# Nanobody substitutions against a G/U mismatch-specific DNA glycosylase

The target was the G/U mismatch-specific DNA glycosylase from Pseudomonadota: MSEGLDDILAPQLDVVFCGINPGVTAAAQGHHFAGRGNRFWRTLHLAGFTSHQLQPEQDQDILRHGCGLTAVVQRPTARADQLSAHEFVAAAAAFEQKIAGIAPRFVAFLGKAAYCALSDQRDAAWGPQPKTFGNAAVWVLPNPSGRNRGFSLEQLVAEYSQLYVALGARLF

The starting nanobody, numbered sequentially rather than by an antibody scheme, was: EVQLVESGGGLVQPGRSLTLSCAASGFTVSTYGMGWYRQAPGKQRELVAAIHLTAIEYADSVKGRFTISRDNAKNSIYLQMNSLRPEDTALYYCAALRIADRLDYWGQGTQVTVSS

Computed backbone of the complex, before any changes:
Amino acid sequence: MSEGLDDILAPQLDVVFCGINPGVTAAAQGHHFAGRGNRFWRTLHLAGFTSHQLQPEQDQDILRHGCGLTAVVQRPTARADQLSAHEFVAAAAAFEQKIAGIAPRFVAFLGKAAYCALSDQRDAAWGPQPKTFGNAAVWVLPNPSGRNRGFSLEQLVAEYSQLYVALGARLF
Amino acid sequence: EVQLVESGGGLVQPGRSLTLSCAASGFTVSTYGMGWYRQAPGKQRELVAAIHLTAIEYADSVKGRFTISRDNAKNSIYLQMNSLRPEDTALYYCAALRIADRLDYWGQGTQVTVSS
Repeated sequence: MSEGLDDILAPQLDVVFCGINPGVTAAAQGHHFAGRGNRFWRTLHLAGFTSHQLQPEQDQDILRHGCGLTAVVQRPTARADQLSAHEFVAAAAAFEQKIAGIAPRFVAFLGKAAYCALSDQRDAAWGPQPKTFGNAAVWVLPNPSGRNRGFSLEQLVAEYSQLYVALGARLF
Repeated sequence: EVQLVESGGGLVQPGRSLTLSCAASGFTVSTYGMGWYRQAPGKQRELVAAIHLTAIEYADSVKGRFTISRDNAKNSIYLQMNSLRPEDTALYYCAALRIADRLDYWGQGTQVTVSS
């Protein structure tokens, strides 16, 4: 069994969703967003990215929907603040090269923290960003964790569906 | 059987308005992202507007002039086109957006010609 959580990637995806790093539950189960109360799979379905709600055990099927999953840092932790700044900075260059090699149309950061750190910004707006990352267009989305009390499920779906309709503008 | 039928096109003078309609059958418009696309002679097809749930996207060239809407009871989408310009001349298509399946459902198109 792999000790980490493998990326789910293919060349030229429509969007790659990117977290900071895996949680220990997801890594232990070997499936993305497997933690109890995480709203990622339901949000993705309700926003229009997948035709039905995928279960974490079906995470590989996201590729059939033109989407991929990755994280900036591969080491699992119980909390993201257990990553050192050095560890995050050290991973950033390799991560950007990985995105460039895959060449997705969008990279979507799940929460502001990873994107702000990678782009050396104090804050960023939700939604599309003016600069690319690894030659991909950038979108910043709210973290889908059930612990993110700043966004209800309905609000998450509203933010994620904006990326969904933006993909229509680029499917020529 | 899925069908998308556009209507409302025509010849209009610059600065005037048109409303395009797209009636869907064989599926429910609220289930999928829906959009208006256009293709002018010698140009590639481009998105004009898209709608899903409360999310709406417009091409930069039409922002502030065009409005997409959806009427779930009539299983239809609309495009209100105001302040029309000659550059808006194109064949306008209604489409259902399907990212995961590569199956796109397209209407036959309705012609809009903006000419003095």

All structures and binding outcomes described here were predicted, not measured.

1. The first candidate carried G33->I in CDR1, where glycine had only grazed target Y164. The modelled interaction became much stronger, and the substitution was kept. I33 packed against target Y164 and G168, probably filling space that glycine had left empty beside this helix. The pose also shifted: binder Y37 moved its hydrogen bond from the backbone of target G168 to that of A169, and binder L47 and H52 gained contacts with target R170 and V165, respectively.

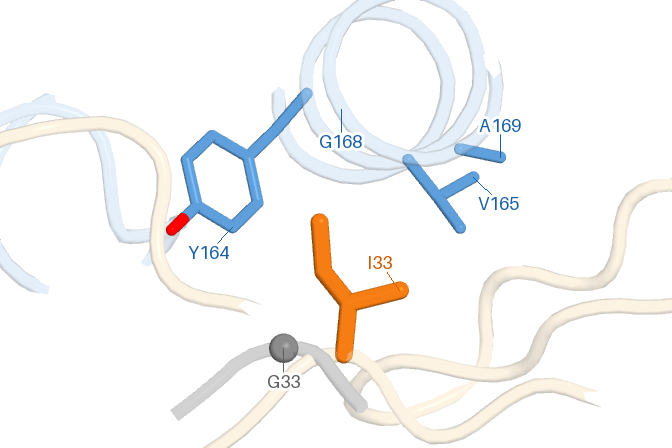
G33->I, with the old residue in gray, the new side chain in orange, and target Y164, V165, G168 and A169 in blue. Each close-up shows one of several predicted models, with close polar atoms joined by dashes; a bond that most other predictions lack is treated as absent in the text.

2. A55->F in CDR2 was paired with L97->Q in CDR3. The alanine had rested against target S161, Q162 and V165, and the leucine against target F172. The predicted interaction was much weaker than for the best design so far. No reliable pose emerged, so crowding by phenylalanine and loss of leucine's nonpolar contact remained only possible explanations.

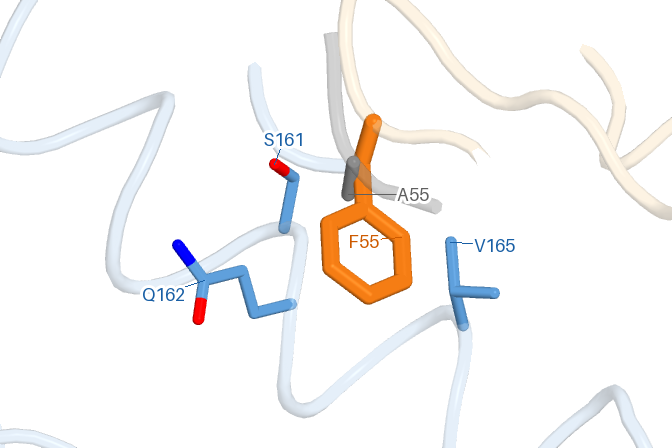
A55->F beside target S161, Q162 and V165.

3. This candidate combined L53->H and T54->V in CDR2. The leucine had lightly contacted target L46, A47, V157 and S161, and the threonine had just reached target A158. The modelled interaction weakened. V54 packed against target A158, while H53 only skimmed target V157 and S161. A poorer fit at position 53 may have outweighed the added packing.

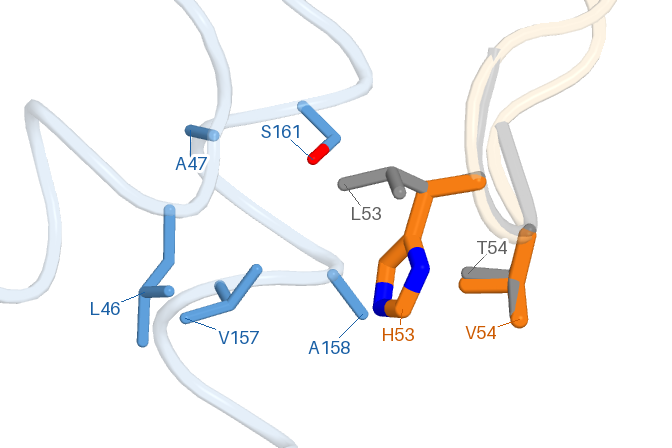
L53->H and T54->V with target L46, A47, V157, A158 and S161.

4. H52->F and L53->N were made together in CDR2. The histidine had hydrogen-bonded to the backbone of target A47 and lain against Y164 and V165, whereas the leucine's contacts were marginal. The pair strengthened the modelled interaction and was carried forward. F52 packed against target A47, G48 and Y164, and N53 hydrogen-bonded to target S161 and the L46 backbone, although binder I56 lost its backbone bond to target Q162. Aromatic packing and a short amide linking two target segments plausibly both helped, but neither was tested alone.

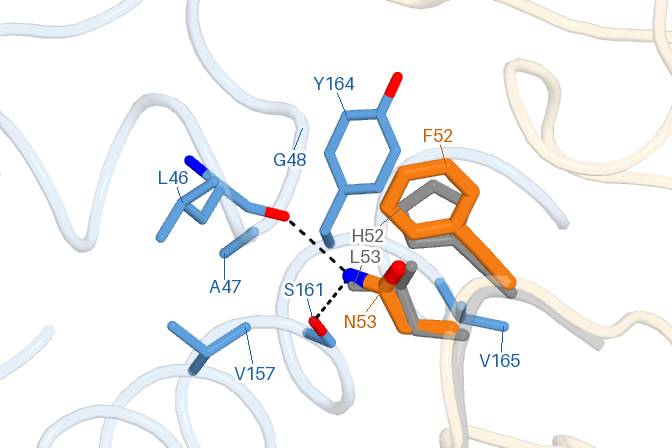
H52->F and L53->N among target L46, A47, G48, S161 and Y164.

5. I56->M replaced a CDR2 residue that had only brushed target Q162. The predicted interaction was essentially unchanged, and isoleucine was retained. M56 restored the backbone hydrogen bond to target Q162, which suggested that this bond contributed little.

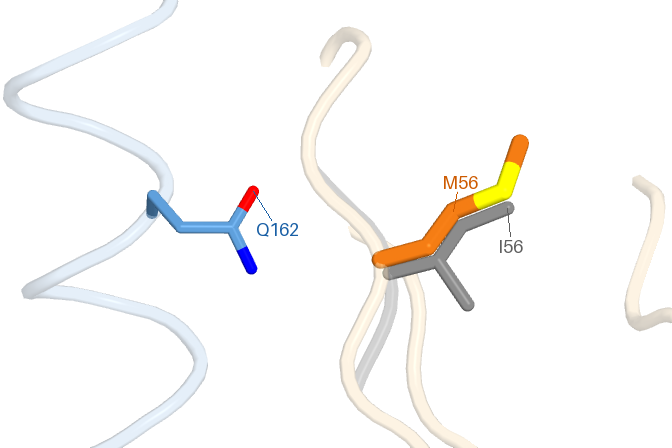
I56->M next to target Q162.

6. N53->R was combined with R102->S in CDR3. The asparagine had bonded to target L46 and S161, while the arginine had formed a salt bridge with target D14 and leaned on L171. A much weaker modelled interaction resulted. R53 kept only the bond to target L46, and S102 made no lasting contact. The lost polar pairings probably outweighed the contacts regained by binder F52 and I56.

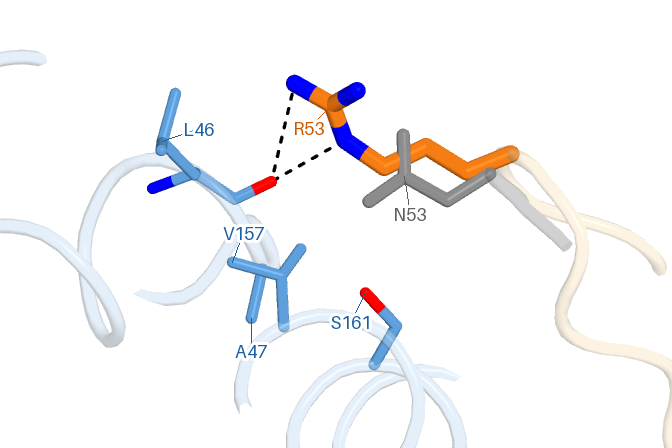
N53->R with target L46, A47, V157 and S161.

7. The next candidate carried N53->V and, in CDR3, I99->W. The asparagine had linked target L46 and S161; the isoleucine had packed against target Y164, L167, G168 and L171, its backbone bonding to Y164. Predicted binding weakened sharply. W99 kept that bond and reached target D14, F49 and C67, but V53 had no stable partner. Valine's side chain cannot hydrogen-bond, a likely cost, although tryptophan's bulk may also have mattered.

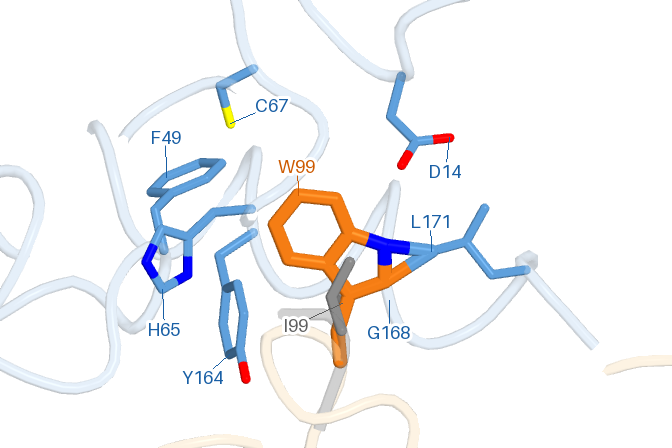
I99->W amid target D14, F49, C67, Y164, G168 and L171.

8. A50->F and N53->W altered CDR2, where the alanine had sat at the edge of target V165 and A169 and the asparagine had bonded to target L46 and S161. The modelled interaction was far weaker. The nanobody could not be placed with confidence, perhaps because two large rings would not fit where small residues had been.

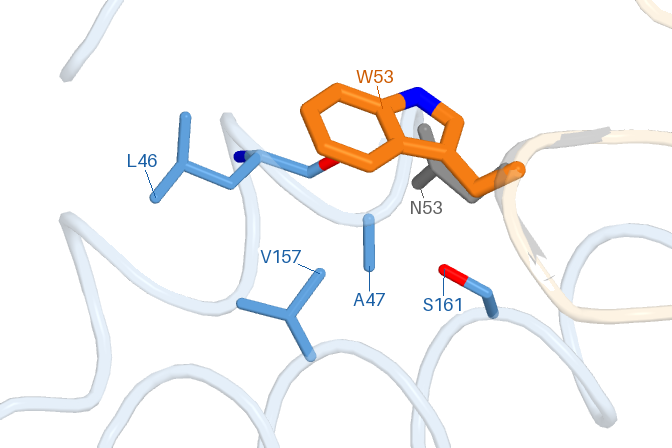
N53->W laid onto the earlier design's pose, near target L46, A47, V157 and S161.

9. A55->S accompanied R102->H. The alanine had contacted target S161, Q162 and V165, and the arginine target D14 and L171. Relative to the best design so far, the computed interaction weakened greatly. S55 gained hydrogen bonds to the backbone of target A158 and Q162 but left V165, and H102 held no steady contact. Binder I33, Y37 and E57 also lost contacts. As in candidate 6, removal of the salt bridge to target D14 was a plausible but unisolated cause.

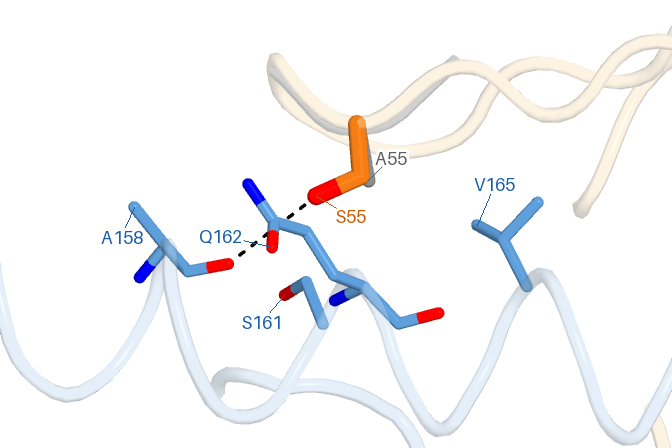
A55->S alongside target A158, S161, Q162 and V165.

10. F52->Y and E57->R were introduced in CDR2. The phenylalanine had lain against target A47, G48 and Y164, and the glutamate had formed a salt bridge with target R170. The modelled interaction became much weaker, with no dependable pose. Arginine might have been repelled by target R170, or the tyrosine hydroxyl might have lacked room.

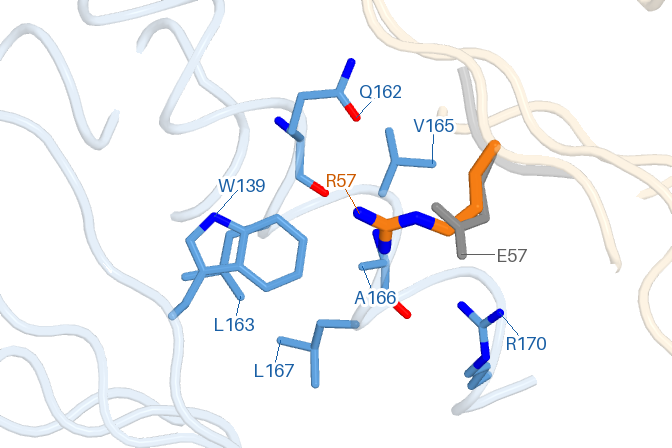
E57->R superimposed on the earlier design's pose, with target Q162, V165, A166 and R170.

11. I33->D came with N53->S. The isoleucine had covered target Y164 and G168, and the asparagine had bridged target L46 and S161. This gave a far weaker predicted interaction and an uncertain pose. Burying a charge at a nonpolar contact was probably costly, and serine may have been too short to make both bonds.

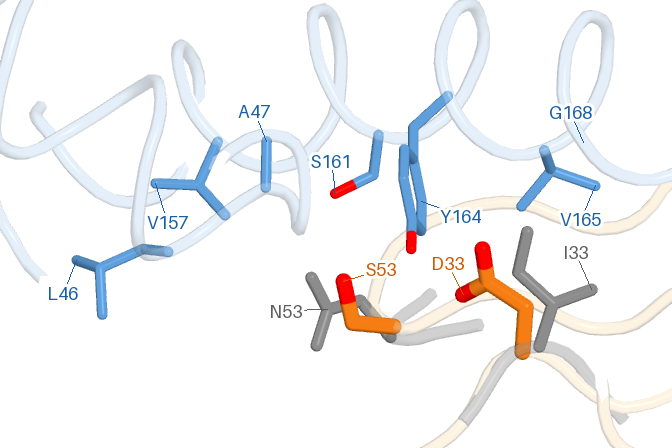
N53->S and I33->D on the earlier design's pose, with target L46, S161, Y164 and G168.

12. A50->W and N53->K replaced the alanine bordering target V165 and A169 and the asparagine bonded to target L46 and S161. The modelled interaction weakened markedly. Without a trustworthy pose, contacts could not explain the result, although crowding at position 50 would also fit candidate 8.

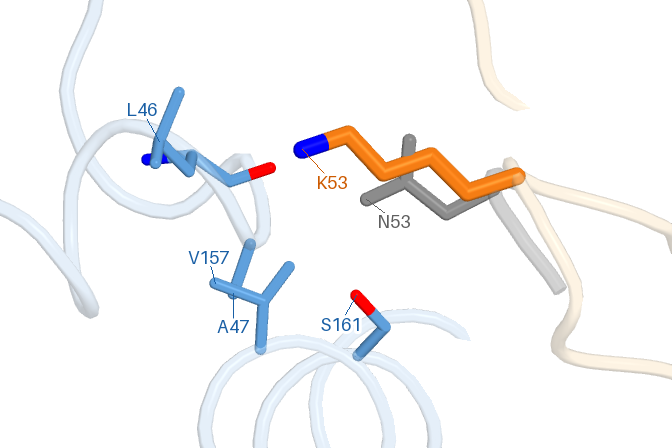
N53->K placed on the earlier design's pose, near target L46, A47, V157 and S161.

13. Y32->F in CDR1 was paired with A100->P in CDR3. The tyrosine had made no persistent contact, and the alanine had only grazed target F49, R64 and H65. The modelled interaction grew stronger, and both substitutions were kept. P100 packed against target F49, T50, H65 and Y164, while F32 stayed unengaged. The gain came despite the loss of binder I33's contact with target G168, Y37's bond to target A169 and E57's salt bridge to target R170. Proline may have filled a hollow and stiffened the loop, but its effect was not separated from that of F32.

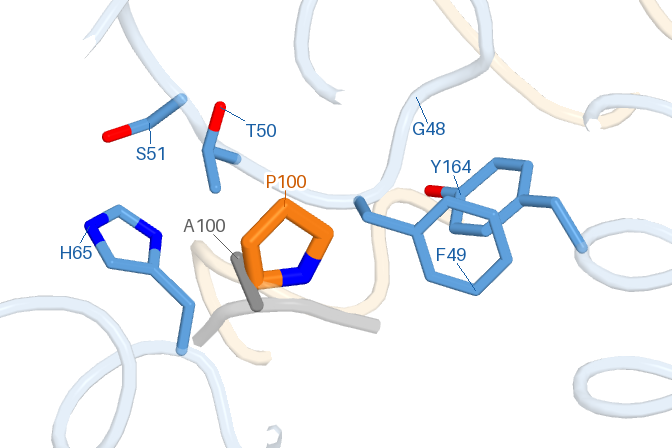
A100->P with target F49, T50, H65 and Y164.

14. F52->Y was combined with E57->K. The phenylalanine had packed against target A47, G48 and Y164, while the glutamate by now only skirted target V165 and A166. Predicted binding was much weaker, and the pose was unresolved. With no salt bridge left to lose at position 57, the tyrosine hydroxyl or the added positive charge could account for both this result and candidate 10.

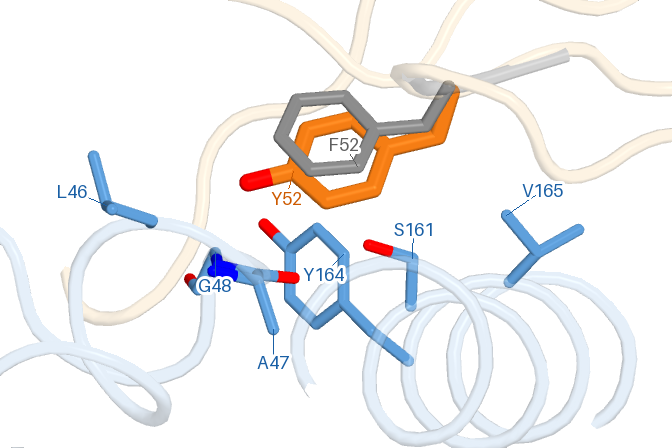
F52->Y overlaid on the earlier design's pose, with target A47, G48 and Y164.

15. This candidate carried N53->V and, in CDR3, D104->V. The asparagine had bonded to target L46 and S161, and the aspartate had rested on target F172. The modelled interaction became far weaker. V104 still contacted target F172, and binder L97 and W106 added packing, but V53 scarcely reached target L46. Loss of asparagine's hydrogen bonds was thus the likelier cause.

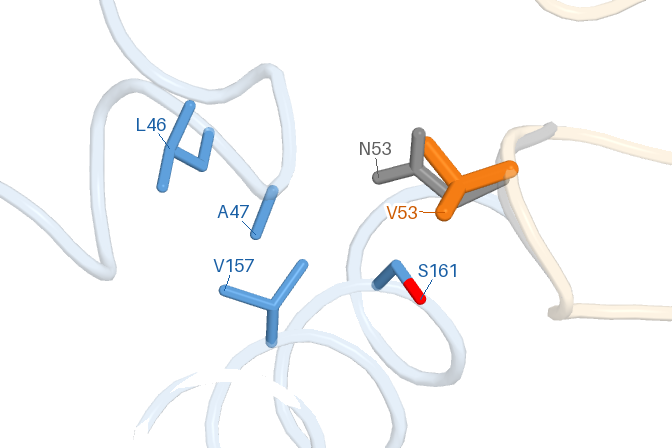
N53->V beside target L46, A47, V157 and S161.

16. I99->V shortened a residue that had packed against target Y164, L167 and L171 and bonded through its backbone to Y164. The modelled interaction stayed about level, and the substitution was not kept. V99 lost only target L167. Binder I33, Y37 and E57 recovered the contacts lost in candidate 13, while Y37 left target F172; these changes apparently balanced out.

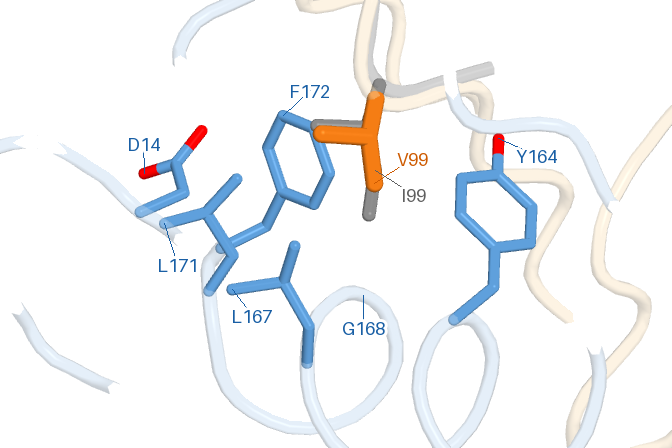
I99->V among target Y164, L167, G168 and L171.

The best design overall was candidate 13, which carried Y32->F, G33->I, H52->F, L53->N and A100->P. Its interface was confidently predicted, and its modelled interaction was much stronger than that of the starting nanobody.

Its sequence was: EVQLVESGGGLVQPGRSLTLSCAASGFTVSTFIMGWYRQAPGKQRELVAAIFNTAIEYADSVKGRFTISRDNAKNSIYLQMNSLRPEDTALYYCAALRIPDRLDYWGQGTQVTVSS

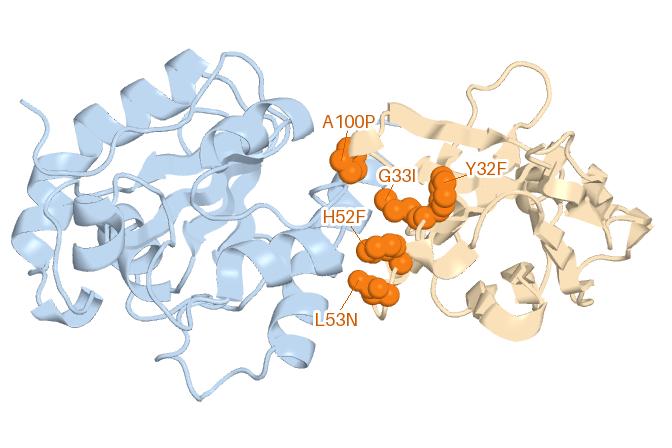
The final complex, with the target in pale blue, the binder in pale orange, and side chains that differ from the start as orange spheres.

The predictions favored mostly nonpolar coverage of the target helix around Y164 and the neighboring L46–T50 segment. On the binder, this meant isoleucine at 33, the only gain isolated by a single substitution, together with phenylalanine at 52, proline at 100 and isoleucine or valine at 99, all contacting target Y164. A small alanine at 55 lay against the same helix, binder L47 met target A169, and binder Y37, L97 and D104 met target F172. The preferred polar anchor was asparagine at 53, bonded to target L46 and S161.

The predictions disfavored every candidate that replaced binder N53 or R102, although the latter's salt bridge was not among the final design's main contacts. They also disfavored large aromatics at 50 or 55, aspartate at 33, glutamine at 97, tyrosine at 52 and positive charge at 57. Each of these cautions came from paired substitutions, so individual contributions remained uncertain.